The target is an ASCH domain-containing protein from Lactobacillales.

Target sequence: MEENLQLFWHQFKVARPEYKSVTVGSAWSFGDSKEMADQLAKLVLSGEKTATASAKVEYEVNNEPLPEVEANRVDIVLDGSNQPVAIIRNTHVYLIPFNEVTASHAYKEGEGDKSLDYWRKEHREFWMRSFKEQAIFGVDIDTMDVVCEEFEVLWAK

Starting minibinder sequence: DELEAEVAVSPDSDSYQVRARYGDRTRFVRVDVPRDAPLGVVRAKVYIIRGGRSIPVENQEVTLVRQ

Here is the predicted structure of the unmutated complex.
Amino acid sequence: MEENLQLFWHQFKVARPEYKSVTVGSAWSFGDSKEMADQLAKLVLSGEKTATASAKVEYEVNNEPLPEVEANRVDIVLDGSNQPVAIIRNTHVYLIPFNEVTASHAYKEGEGDKSLDYWRKEHREFWMRSFKEQAIFGVDIDTMDVVCEEFEVLWAK
Amino acid sequence: DELEAEVAVSPDSDSYQVRARYGDRTRFVRVDVPRDAPLGVVRAKVYIIRGGRSIPVENQEVTLVRQ
């Protein structure tokens, strides 16, 4: 995997020499399962997914900084088999309560029928399960802050 | 850092989410093992789960037990 990541990074720098000065921030896959990682990576590669969301409370309990827009730092998206598939960069990051997330954001996440109703149902269910597993208690999901990130794909092989 | 994880496995799954000690703190992790993996100490693919993402931590040993 490390060798595959280094090869992918080299291929990116060769294919896009205008990005020679950018640095890799981290490599990760979407979601918490192989299936989510594969499904959401496909949406990124098709251009249907240009946004993602996470719960602010997770950054707080782990004492970690929120995501930012950093022009010279990119991330590598992995599929469910840990193979690198895309180079992405955040273009916009903002906080919004769950019950105020917009239809525009839900559309940019690209999941299901891309509707806000689908996004709310799926993300409420995801966080209800995930918070229980993480032992994060006492959070009202409907009013919690959601970290919304919009991103662009700089390169995909 | 080293992972200290005991994973209760079943034939129905090849991926598990557990709270486990990693280094000097407890982390929420995903552990991927083949369904036919023998019980006992095995090397597994491990990921730290945070912010709705899985971040790989290469080739950690975990202890598999019967669910």

All structures here are computed rather than measured, so read every effect on binding as a prediction.

Does R30->N render the starting binder less effective at binding the target? Prediction: Yes, less effective. R30, on the binder's third strand, rests against the target's S33 and K34, where a loop runs into a helix. Asparagine makes no lasting contact there, probably because it is too short to reach them. The starting design remains the current lead.

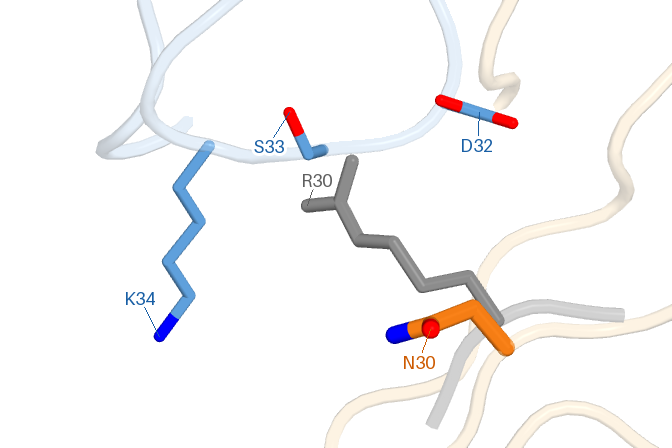
R30->N beside target D32, S33 and K34, with the old side chain gray, the new one orange and the target's residues blue. Throughout, dashed lines are the polar contacts of just the one model drawn; only those that persist from model to model count as bonds in the text.

Does K45->R reduce the binder's modeled affinity for the target? Prediction: No, it raises it. On the binder's fourth strand, K45 has no stable partner in the target. Arginine forms a salt bridge with the target's E2 and lies against its N82. The charge is unchanged, so the gain may come from arginine's longer reach and broad, flat tip. This design becomes the current lead.

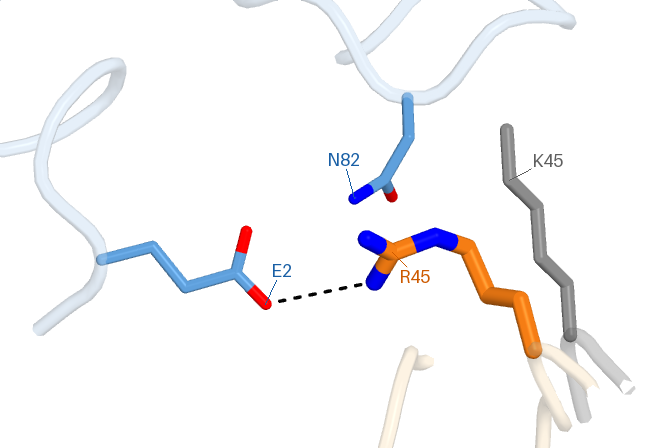
K45->R with target E2 and N82.

True or false: the R30->L design would outperform the current lead in binding the target. Prediction: False, it would fall far behind. In the lead, R30 touches target S33 and K34 and donates a hydrogen bond to the backbone of target G80. Leucine only grazes target D32. Target K34 also loses its salt bridge with binder D14 and its contact with binder D32, and the bridge from binder R45 to target E2 disappears. A branched hydrocarbon with no hydrogen-bond donor seems poorly suited to this polar patch, so R30 stays.

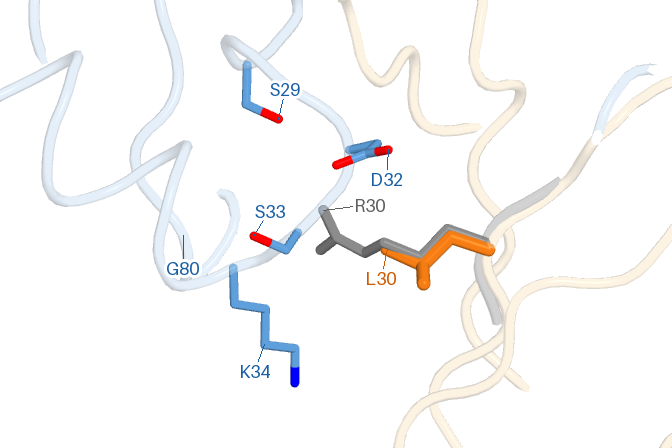
R30->L with target S29, D32, S33, K34 and G80.

Is the R30->H design a stronger binder? Prediction: No, it's a weaker binder. Histidine can form hydrogen bonds, yet it gives up arginine's contacts with target S33, K34 and G80 and merely brushes target D32. Binder D14 and D32 again lose target K34, and binder Q17 loses its hydrogen bond to the backbone of target D32. A new bond from binder R25 to the backbone of target N63 apparently cannot compensate. Polarity without arginine's length and charge seems insufficient, and the lead is unchanged.

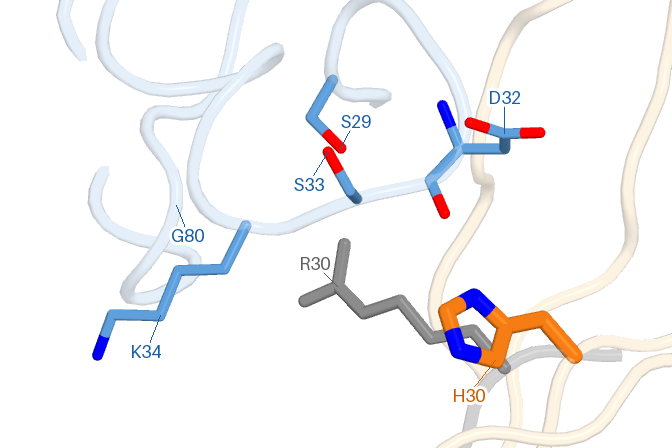
R30->H with target S29, D32, S33, K34 and G80.

Does Q17->Y render the binder less effective at binding the target? Prediction: No, more effective. Q17, on the binder's second strand, hydrogen-bonds to the backbone of target D32. Tyrosine preserves that bond and also lays its ring against target D32 and E133, and this added surface is a likely source of the gain. Binder R30 now bonds to the backbone of target D32 as well.

The improvement comes despite some apparent costs. The salt bridges from binder D14 to target K34 and from binder R45 to target E2 are lost, and binder E58 sits near the like-charged target E2. The design, carrying R45 and Y17, becomes the current lead.

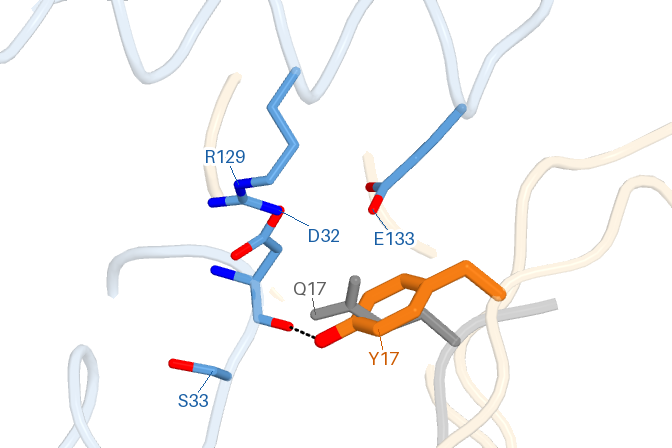
Q17->Y with target D32, S33, R129 and E133.

Does R25->E reduce the binder's modeled affinity for the target? Prediction: Yes, it reduces it sharply. R25, on the binder's third strand, donates a hydrogen bond to the backbone of target N62. Glutamate cannot donate that bond and finds no steady partner. It also brings negative charge toward a region containing target E58 and E64, so repulsion may add to the loss. R25 is kept.

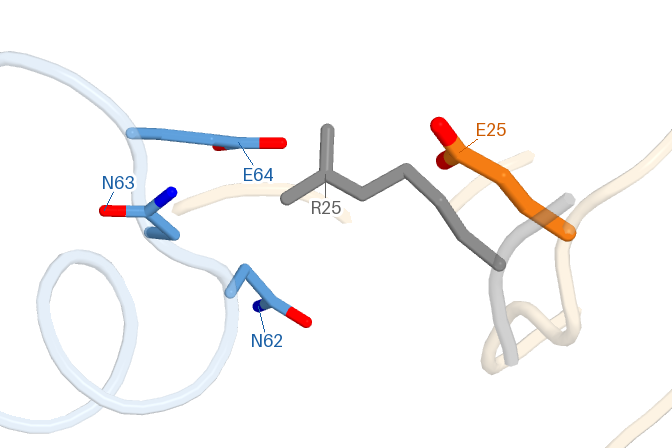
R25->E with target N62, N63 and E64.

True or false: the F28->V design would outperform the current lead in binding the target. Prediction: False, it would underperform. From the binder's third strand, the F28 ring covers E133 and Q134 on a target helix. The smaller valine reaches only Q134. Binder Y17 and I49 also stop packing against target D32, and binder R30 against target S33, which suggests that a large side chain at 28 helps seat its neighbors. The lead keeps F28.

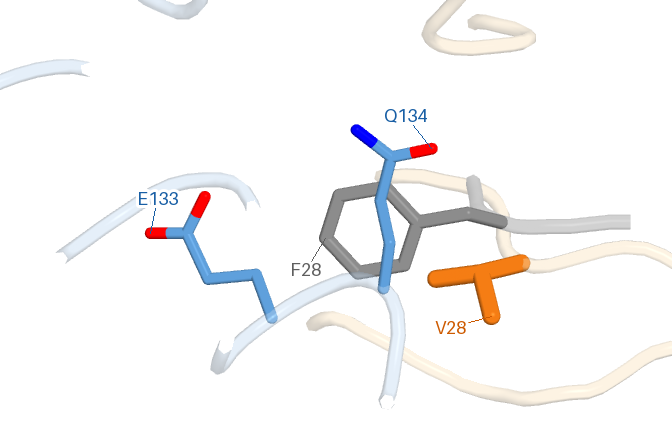
F28->V with target E133 and Q134.

Is the I55->V design a stronger binder? Prediction: No, it binds about as well. I55, on the binder's fifth strand, only skims target A27 and W28, and valine does the same. Removing one carbon from such a marginal contact appears to cost little, and the change is not adopted.

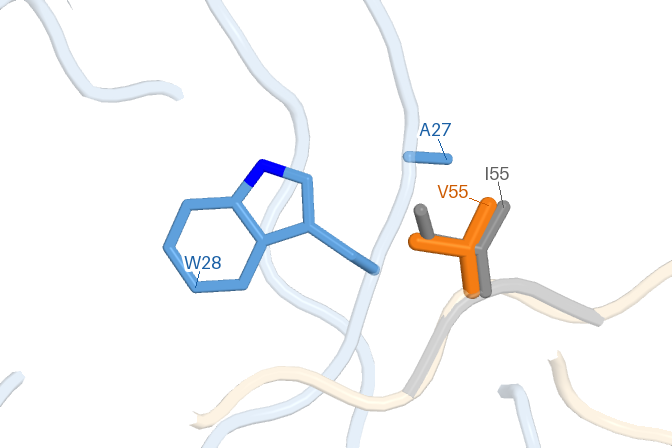
I55->V with target A27 and W28.

Does T26->Y render the binder less effective at binding the target? Prediction: No; about equally effective. T26, on the binder's third strand, has only a glancing contact with target N62, and tyrosine has no persistent contact at all. Adjacent side chains on a strand point to opposite faces, so position 26 probably faces away from the surface that R25 engages. The lead stands.

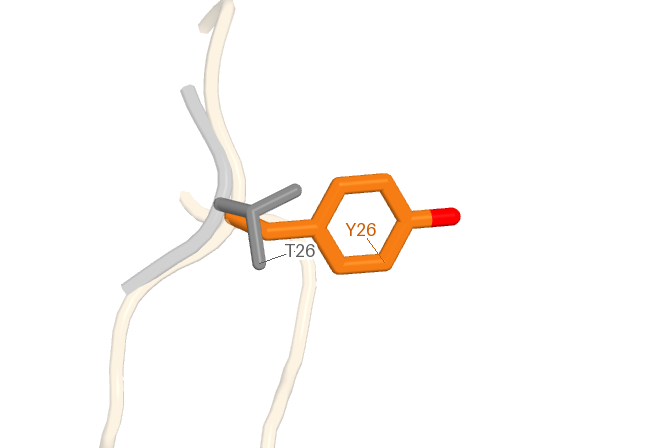
T26->Y, with no target residue close enough to be drawn.

Does I49->N reduce the binder's modeled affinity for the target? Prediction: Yes, it reduces it by a wide margin. I49, on the binder's fourth strand, presses against target D32. Asparagine abandons that contact and only brushes target N62. Binder Y17 stops packing on target D32, binder R30 stops packing on target S33, and binder S54 loses its backbone-to-backbone hydrogen bond with target G31.

New contacts appear from binder F28, R53 and E58 to target A135, Y59 and E2, respectively, but they do not rescue the design. Isoleucine's nonpolar bulk and its preference for strands may hold the binder in register with this target loop. I49 stays.

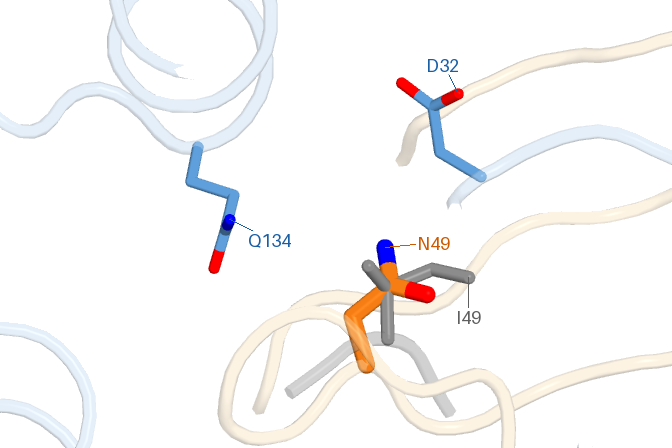
I49->N with target D32 and Q134.

True or false: the R50->H design would outperform the current lead in binding the target. Prediction: True, it would outperform it. R50, at the end of the binder's fourth strand, lies against target E64 and forms a salt bridge with it. Histidine gives up the bridge but nestles among target E58, Y59, N62 and E64, hydrogen-bonding to N62. Binder R19 gains contact with target A135 and binder R27 with target N62, while binder Y17 loses its contact with target E133.

A compact, polar ring seems to fit this spot better than a long, charged chain, even with acidic residues nearby. H50 joins R45 and Y17 in the current lead.

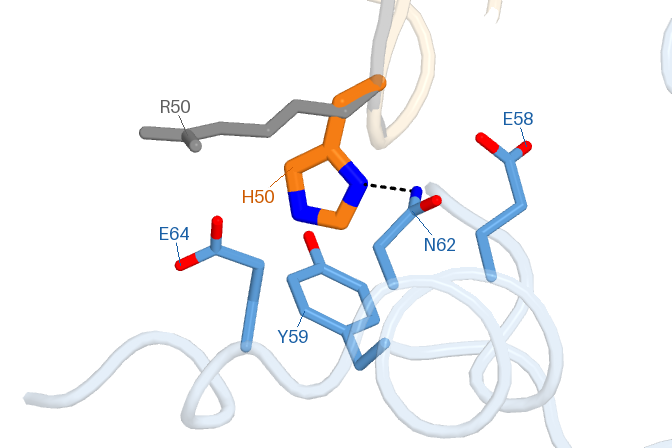
R50->H with target E58, Y59, N62 and E64.

Is the R45->K design a stronger binder? Prediction: No, it binds about as well. This change restores the binder's original lysine, which again has no steady contact. In the current lead, however, R45 itself only grazes target S81 and N82, and its bridge to target E2 is already gone. Arginine's earlier advantage therefore seems to depend on the rest of the interface. With no clear gain from reverting, R45 is carried forward.

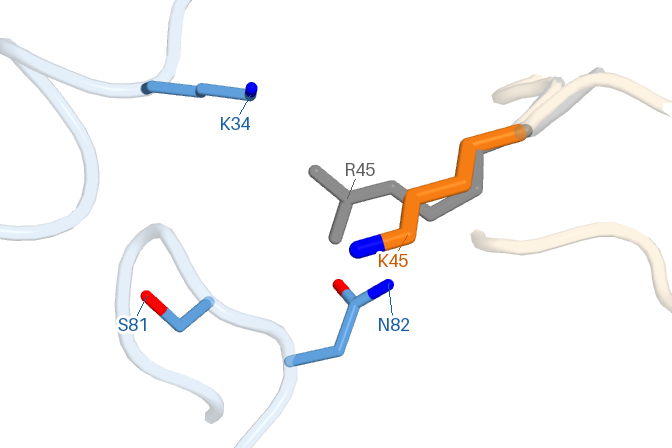
R45->K with target K34, S81 and N82.

Does S15->T render the binder less effective at binding the target? Prediction: No; about equally effective. Position 15 lies on the binder's second strand, and neither serine nor threonine makes a lasting contact with the target. The extra methyl group apparently has nothing to act on, and the lead keeps S15.

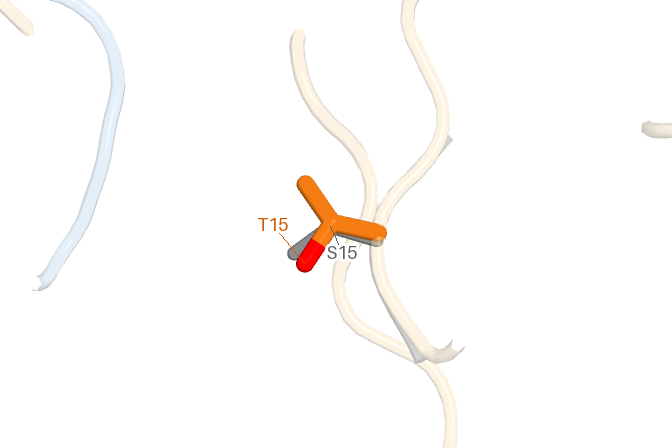
S15->T, with no target residue near enough to be shown.

Does F28->R reduce the binder's modeled affinity for the target? Prediction: No, it leaves it about as is. Like phenylalanine, arginine covers target E133 and Q134. It also reaches target D32 and S130, forming salt bridges with D32 and E133 and a hydrogen bond with S130. Binder R19 picks up target E133, and binder R25 packs against target N62.

These additions bring no net gain, perhaps because the new charge sits close to target R129 and because burying charged groups means stripping away water. Taken with valine, the result suggests that position 28 needs enough size to span E133 and Q134 more than it needs a ring. F28 remains in the lead.

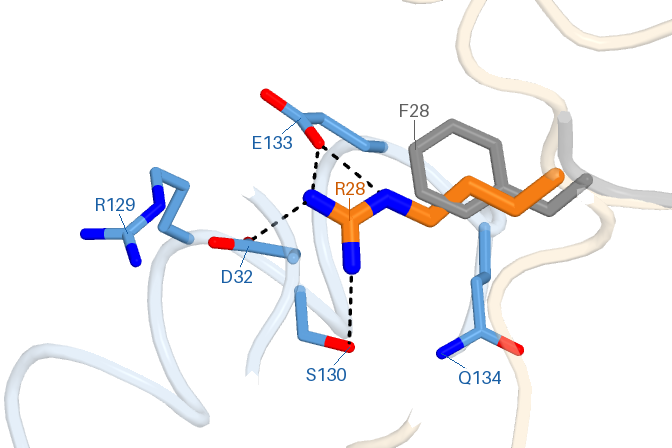
F28->R with target D32, R129, S130, E133 and Q134.

True or false: the R53->L design would outperform the current lead in binding the target. Prediction: False, it would underperform. R53, on the binder's fifth strand, lies against target W28 and forms a salt bridge with target E149. Leucine keeps the W28 contact and adds target F30, while binder R30 gains packing against target D32. Leucine cannot pair with E149, though, and the extra packing apparently does not repay that loss. R53 is retained.

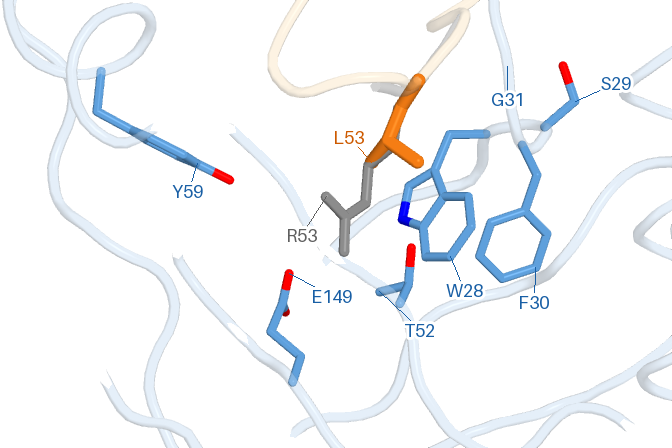
R53->L with target W28, F30 and E149 among the surrounding residues.

Is the R30->Y design a stronger binder? Prediction: No, it's a much weaker binder. In the current lead, R30 hydrogen-bonds to the backbone of target D32 and rests on target S33. Tyrosine holds no steady contact. Binder Y17 loses its packing on target D32, and binder S54 its backbone-to-backbone bond with target G31, although binder D32 gains a salt bridge with target K34. Size alone evidently cannot replace arginine, whose flexibility and charged, hydrogen-bonding tip probably matter too. The lead is unchanged.

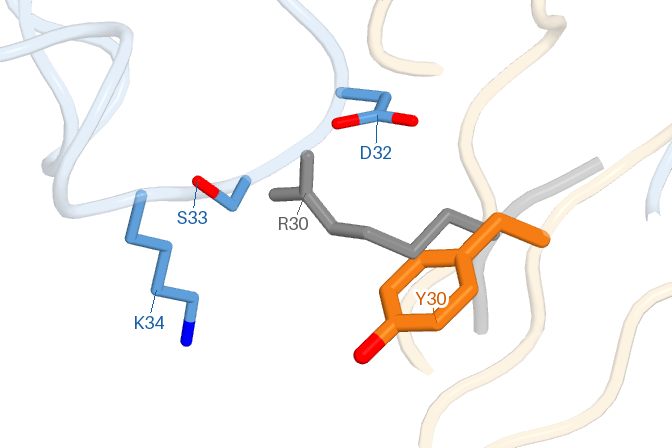
R30->Y with target D32, S33 and K34.

Does R53->I render the binder less effective at binding the target? Prediction: Yes, less effective. Like leucine, isoleucine sits against target W28 and F30 but forfeits the salt bridge with target E149. Two differently branched hydrocarbons give the same result, which points to the missing charge pair as the likely cause. R53 stays.

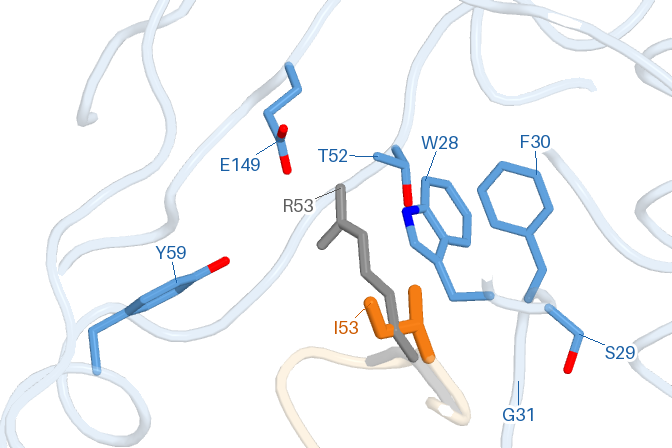
R53->I with target W28, F30 and E149 among the surrounding residues.

The best design overall carries Q17->Y/K45->R/R50->H. It is predicted to bind far better than the starting design, and its interface is modeled with confidence.

Final sequence: DELEAEVAVSPDSDSYYVRARYGDRTRFVRVDVPRDAPLGVVRARVYIIHGGRSIPVENQEVTLVRQ

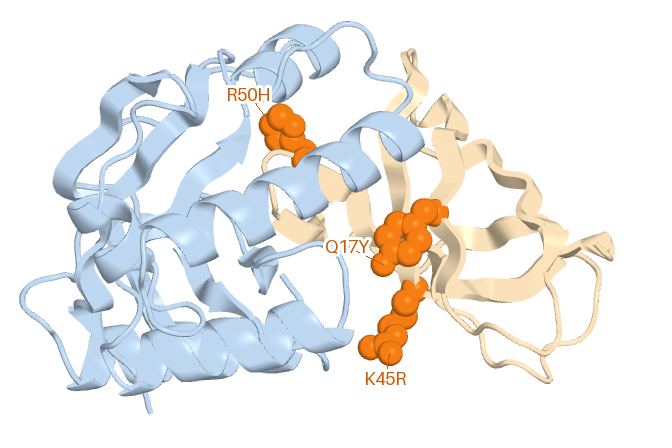
The whole final complex, with the target pale blue, the binder pale orange and the side chains that differ from the start as orange spheres.

The predictions favor a binder that pairs its backbone with the target's S29 to G31 stretch, here through G52 and S54, and surrounds the adjoining D32 and S33 with side chains. That calls for tyrosine at binder position 17 to combine packing with a hydrogen bond, nonpolar isoleucine at 49, and arginine at 30, where every replacement tried is predicted to weaken binding. Binder position 28 needs a large side chain across target E133 and Q134, with phenylalanine and arginine serving about equally.

Around target E58 to E64, the models favor histidine at binder position 50 and arginine at 25, which in the final complex bonds to the backbone of target N62 and joins binder R27 in pairing with target E64. Arginine is also preferred at binder position 53, where it both lies on target W28 and reaches target E149. Binder R19, Y47, G51 and P56 add contacts but are untested, while positions 15, 26 and 55 tolerate the changes tried, as does 45 in the final design.

The changes to avoid are an acid at binder position 25, a small side chain at 28, a small polar one at 49, and a plain hydrocarbon in place of R30 or R53. Adding salt bridges does not by itself improve predicted binding, and fit to the local surface appears to matter at least as much.